# Reshaping a helical minibinder against an ArnR1-like protein

The starting design was a 71-residue minibinder that laid two helices across its target, an ArnR1-like winged helix-turn-helix domain-containing protein from Caldisphaera. All structures and binding effects described here came from computation rather than experiment, and may be mistaken.

Target sequence: MVILVEQKKNRSRVKIYLDILETIEKEDKARLTRIMYNANIPYDRLLKYIDELKQKEIINEINDGDNRYYILTNKGKEFVKELKKIDSFLRGFGLSL

Starting binder sequence: MASSTLRELLREVGDEAEEQIEDFFDSLSEDEEDEDEDEDEDEEFKRAKRAFLRELRDEFNELMRVLDQMQ

Modelled complex:
């Protein structure tokens, strides 16, 4: 009950990007359903985020038959690192992404 | 170079963060402090403000540099 209320909190779009990327980072390679669950994003919205992240070469798609996975590229690992540094800087000042 | 929703979003976040940091420092230095006595404290305050703003801009510039990398 309390957990469901917490999960419905509105997030900035930058925070949504970071949640997606951190899920992929944690899982090594992540299926869309794992990203949906862990980042709490509906499928249709997630696809739009994934498309842009692929276009920017932050993530790569790996296809294994019928299974699709996503991994961070080297650029993606660096991007997440820099985005986390900004998040920490803002939090230290009392702001958030 | 396609239109980047992420790039535009990060730019907006950086601009807003800079504005909020500016407002924070302004709220700490109310009144006639810039004319009276505490000139040394006023300069230290301004230096701290500039240092925070510079660090913020440097972090966002690095983030944008990474975002714009070609593979």

In the binder's first helix, L6, L9 and L10 covered the target's R13, V14, Y17 and F79, while I21, F24 and F25 gathered around target F93. The second helix ran from target F89 past I86 to F79, bringing binder E59 and E62 near acidic target residues. The binder's two ends made hydrogen bonds, to target E52 at one end and to target K75 and E57 at the other.

Each design below introduced several replacements into the binder and was compared with the incumbent, the best design up to that point.

## 1. L9V + F24Y + E62D + V66H

L9V + F24Y + E62D + V66H gave a large predicted loss against the starting design. Binder L9 had lain across target R13, V14 and Y17, and the shorter valine may have covered them poorly. V66H also put a polar ring beside target F79. No reliable pose emerged, so neither explanation could be checked.

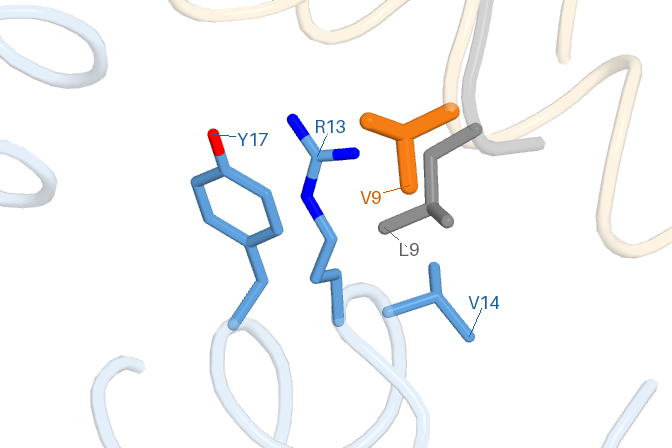
L9V beside target R13, V14 and Y17, with the old side chain gray, the new one orange and target residues blue. Here and below, any dashes link polar atoms that lie close in one sampled model; only those that persist from model to model count as bonds in the text.

## 2. L9V + L67H + Q71N

This combination was expected to hurt binding badly, and its placement on the target was uncertain. Binder L67 had rested on target K56 and F79. Its hydrogen bond to target K75, like that of binder Q71 to target E57, involved backbone atoms and need not depend on the side chain. The recurring L9V was a suspect, though never tested alone.

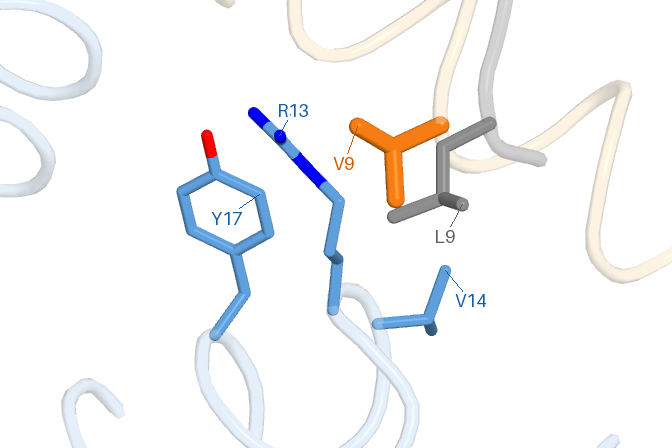
L9V with target R13, V14 and Y17.

## 3. L9T + E62G + L67V

A large predicted loss followed L9T + E62G + L67V, again without a dependable pose. Two interface leucines became shorter, branched residues that suit helices less well. Glycine removed a negative charge near target E78 and E82, but it also tends to loosen a helix, which may have offset any relief.

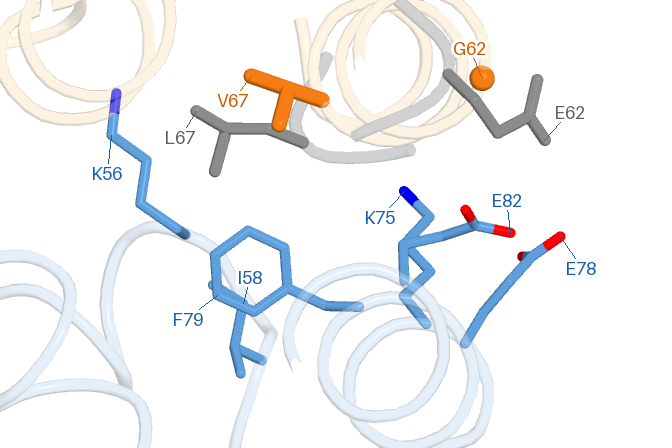
L67V and E62G near target K56, K75, E78, F79 and E82.

## 4. E62R + L63F + L67Q + Q69Y

These four replacements were expected to hurt severely. Binder L63 had nestled among target F79, E82, L83 and I86, where a rigid phenylalanine ring might not fit. Arginine at binder position 62 offered a charge complementary to the nearby target glutamates, but with no credible pose its contribution could not be read.

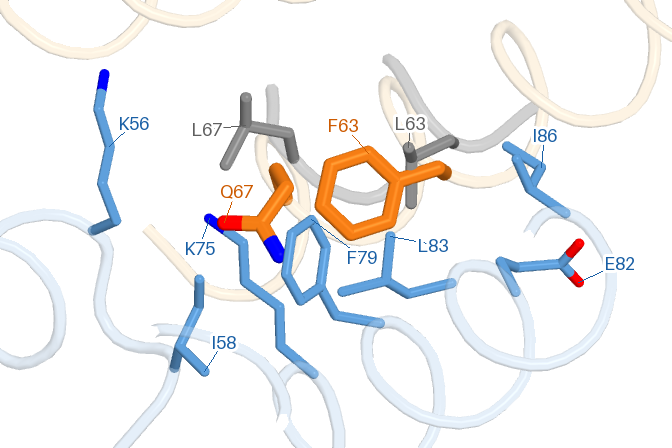
L63F and L67Q laid onto the earlier design's pose, near target K56, F79, L83 and I86.

## 5. T5S + F60H + L63V + L67H

The predicted loss from this set was large, and the complex could not be modelled with confidence. Binder F60 and L63 had both contacted target I86. Making one more polar and the other shorter plausibly weakened the nonpolar middle of the interface, although the other two replacements could not be cleared.

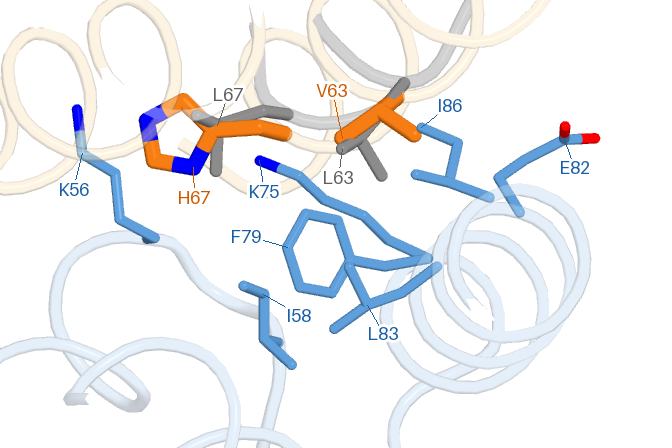
L63V and L67H laid onto the earlier design's pose, near target K56, F79, L83 and I86.

## 6. S4K + I21V + E55S + F60W

S4K + I21V + E55S + F60W produced a predicted loss, though a more moderate one that left a pose to examine. Binder S4 had hydrogen-bonded to target E52, whereas K4 made a backbone hydrogen bond with target R13. Binder V21 only grazed target F93 and L95, where isoleucine had sat firmly on F93.

Binder S55 stayed against target F89, and W60 kept target I86 while reaching L97. That extra reach apparently did not repay the lost hydrogen bond and thinner packing.

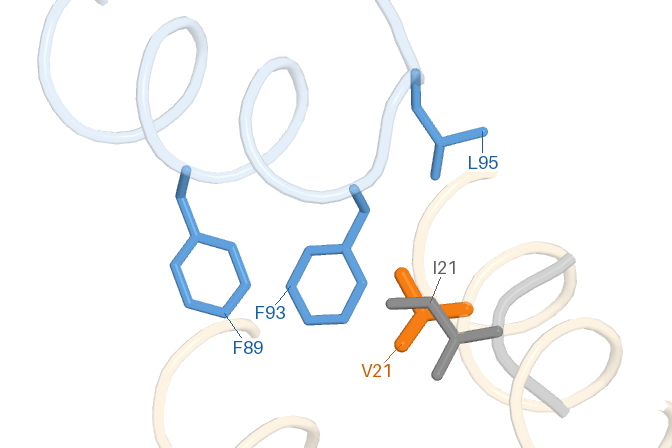
I21V beside target F89, F93 and L95.

## 7. L6Y + L9V + E55V + E59R

This design was expected to hurt binding greatly and yielded no trustworthy pose. Binder L6 had fitted against target Y17 and F79, so tyrosine may have crowded that spot while L9V thinned the packing next door. Any benefit from placing a positive charge near target E82 through E59R was hidden.

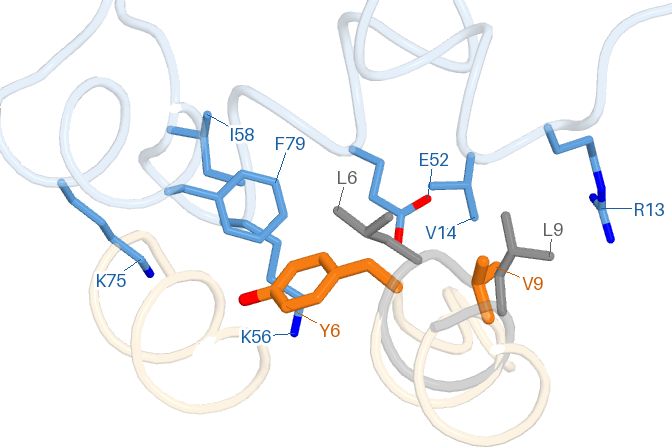
L6Y and L9V laid onto the earlier design's pose, near target R13, V14, E52 and F79.

## 8. S4T + F24P + E55D

With S4T + F24P + E55D came a large predicted loss and no settled binding mode. Proline was the likeliest cause: it removed the binder ring that had met target F93, and it lacks the backbone NH that a helix uses for hydrogen bonding. The other two replacements were chemically conservative.

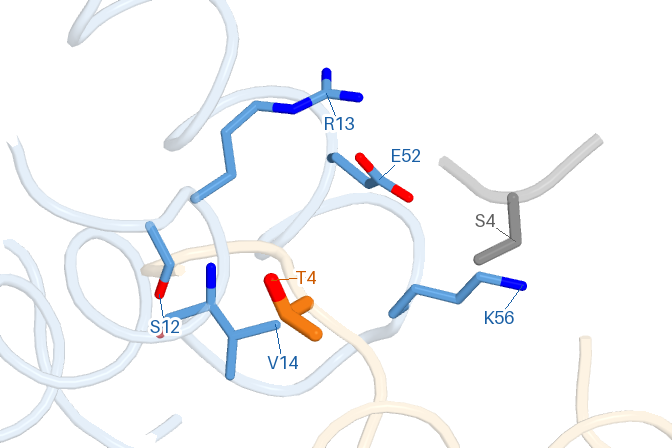
S4T laid onto the earlier design's pose, near target R13, V14, E52 and K56.

## 9. A2Y + L9Y + L10F + E59D

The outcome here was a large predicted loss. Binder A2 had made no lasting contact, but L9 and L10 had shared target V14, and two aromatic rings may have been too bulky there. E59D kept the negative charge near target E82 while shortening the side chain that had touched target I86. An unreliable pose left these ideas untested.

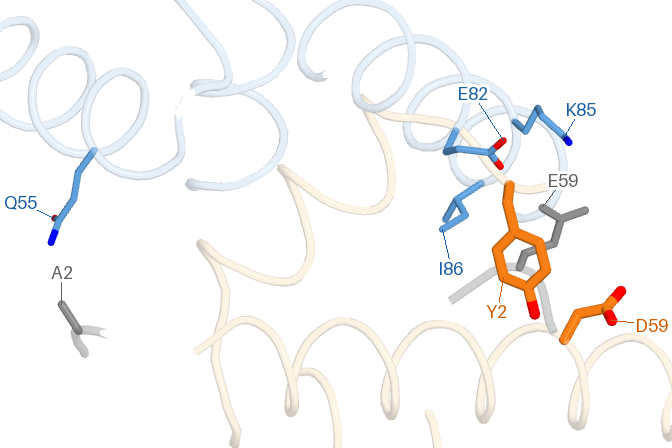
E59D and A2Y laid onto the earlier design's pose, with target Q55, E82, K85 and I86.

## 10. I21E + L56I + M70Q + Q71V

Together these replacements were expected to hurt substantially, and no convincing complex formed. I21E put a charge where the binder had packed on target F93, and burying a carboxylate without a partner is costly. L56I changed the shape facing target F89, while the other two altered the binder's tail near target E57.

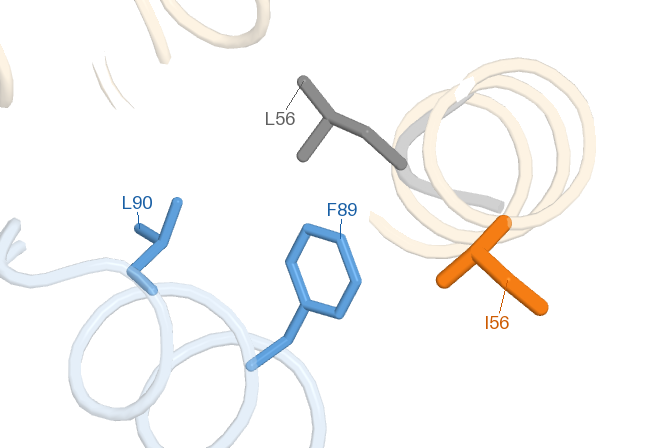
L56I laid onto the earlier design's pose, beside target F89 and L90.

## 11. E22K + F60W + L63A + Q69R

A large predicted loss accompanied this set, with the binder's position left in doubt. F60W had been compatible with a pose in design 6, and binder E22 had no regular target partner. Suspicion therefore leaned toward L63A, which removed most of the side chain lying among target F79, L83 and I86.

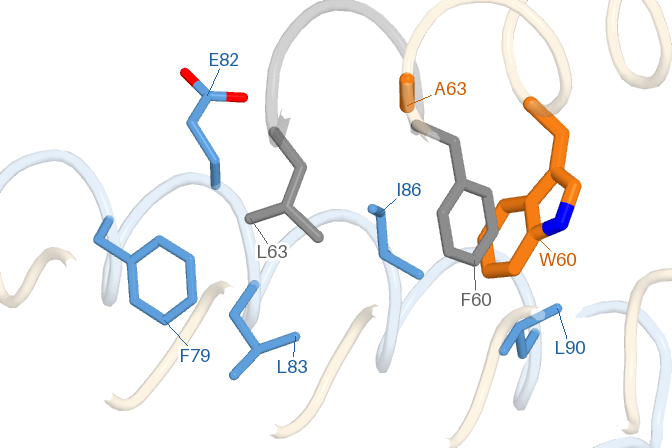
L63A and F60W laid onto the earlier design's pose, with target F79, E82, L83, I86 and L90.

## 12. A2T + L10F + F52M + E59I

These replacements amounted to a large predicted loss, without a reliable pose. L10F again enlarged the binder side chain against target V14 and F79. F52M meanwhile gave up a ring that had spanned target F89 and F93. Both stayed hydrophobic, hinting that shape mattered as well as nonpolar character.

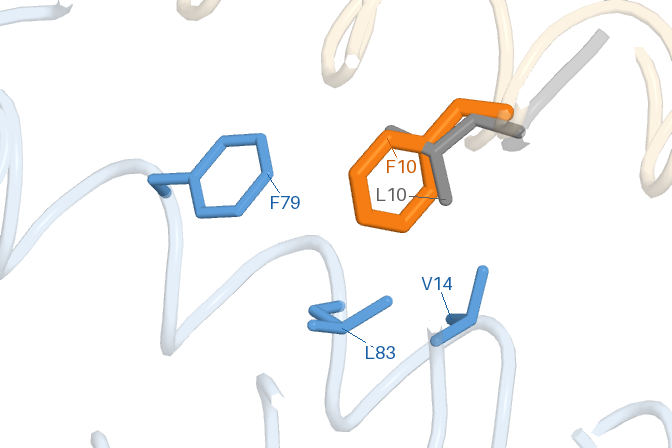
L10F among target V14, F79 and L83.

## 13. V13L + L56V + L63F

V13L + L56V + L63F was expected to hurt heavily and could not be placed with confidence. Binder V13 had only brushed target V14 and L97, whereas L56 had leaned on target F89. Designs carrying phenylalanine, valine or alanine at binder position 63 had now all fared poorly, suggesting that leucine fitted its site closely.

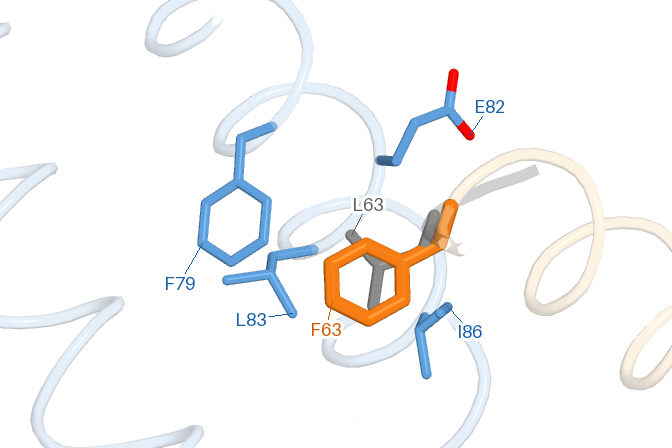
L63F among target F79, E82, L83 and I86.

## 14. E59M + E62R + L67H + Q69R

This combination gave a predicted gain and became the incumbent, with all four replacements carried forward. Binder E59 and E62 had both sat near target E82, and E62 near target E78 too. Now the uncharged M59 kept target I86 and added F89, while R62 formed a salt bridge with target E82.

Binder R69 kept the backbone hydrogen bond to target K75 and traded packing on it for a salt bridge with target E78. Binder H67 preserved the leucine's contacts with target K56, F79 and K75.

Turning repulsion into attraction probably drove the gain, though no replacement was isolated. E62R, L67H and Q69R had each appeared in losing designs, always alongside a change at binder L9 or L63. A loss for a group need not count against every member.

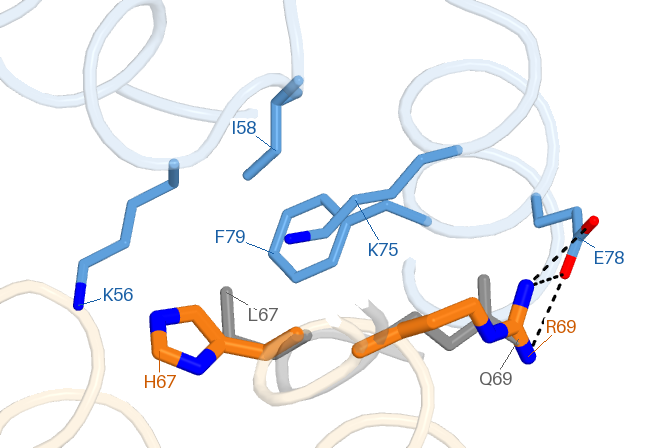
L67H and Q69R with target K56, I58, K75, E78 and F79.

## 15. L10Y + Q20W + I21A + Q71W

Against the new incumbent, this set brought a large predicted loss and no dependable pose. L10Y put a bulky ring with a hydroxyl by target V14 and F79, and I21A cut back the packing on target F93. The tryptophans added bulk where binder glutamines had met target L95 and E57. Crowding and lost packing could both have contributed.

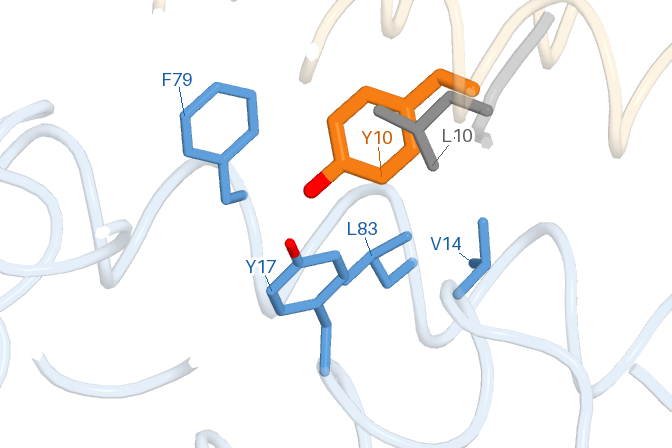
L10Y among target V14, Y17, F79 and L83.

## 16. Q20N + F25L + F60L + Q71M

These replacements were expected to hurt markedly, and the pose was again uncertain. Binder Q20, F25 and F60 had touched target L95, F93 and I86 respectively, and each became smaller. The combined retreat may have left too little contact along this stretch of the target.

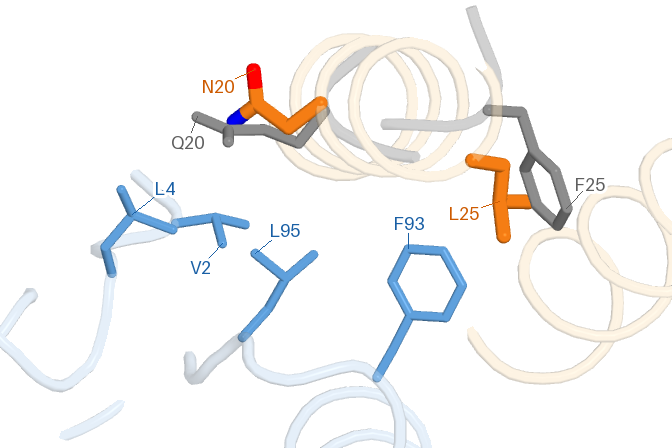
Q20N and F25L laid onto the earlier design's pose, with target V2, L4, F93 and L95.

## 17. R11E + A17T + F24Y

R11E + A17T + F24Y was expected to help, and all three were kept in a new incumbent. Binder A17 had scarcely reached target L90, but the larger threonine packed against it. Binder Y24 stayed on target F93, suggesting that F24Y alone had not caused the loss in design 1. Binder position 11 made no consistent contact before or after.

Elsewhere, binder M59 picked up target K85 and binder L10 lost target V14. Fuller packing at target L90 was a plausible source of the gain, but the contacts could not apportion credit.

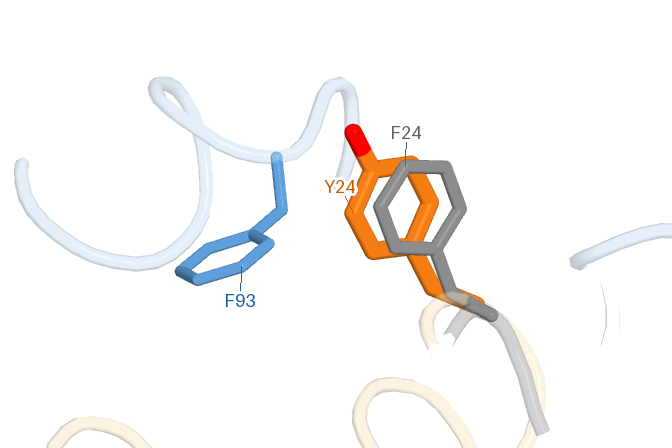
F24Y beside target F93.

## The resulting binder

Design 17 was the best overall, a large predicted gain over the start with a confidently modelled interface. It carried R11E + A17T + F24Y + E59M + E62R + L67H + Q69R.

Final binder sequence: MASSTLRELLEEVGDETEEQIEDYFDSLSEDEEDEDEDEDEDEEFKRAKRAFLRELRDMFNRLMRVHDRMQ

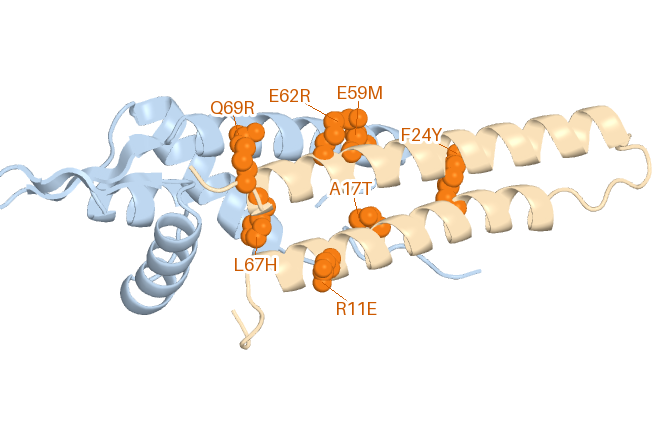
The whole final complex, with the target pale blue, the binder pale orange and side chains that differ from the start as orange spheres.

## What this target wants from a binder

The predictions favored a closely fitted nonpolar face. That meant leucine at binder positions 6, 9 and 10 against target V14, Y17 and F79, and at position 63 among target F79, L83 and I86, with binder F60 alongside. Around target F89 and F93, they favored binder I21, F25, F52 and L56, plus an aromatic ring at position 24. Threonine at binder position 17 reached target L90.

Near target E78 and E82, the favored pattern was arginine at binder positions 62 and 69 and an uncharged methionine at 59. Histidine was accommodated at binder position 67, and backbone hydrogen bonds to target E52, K75 and E57 persisted at the ends.

Because replacements always came in groups, the warnings are inferences. The predictions argued against resizing binder L9, L10 or L63, thinning the packing on target F89 and F93, putting charge into that aromatic patch or proline into a helix, and facing the target's E78 and E82 with acidic side chains.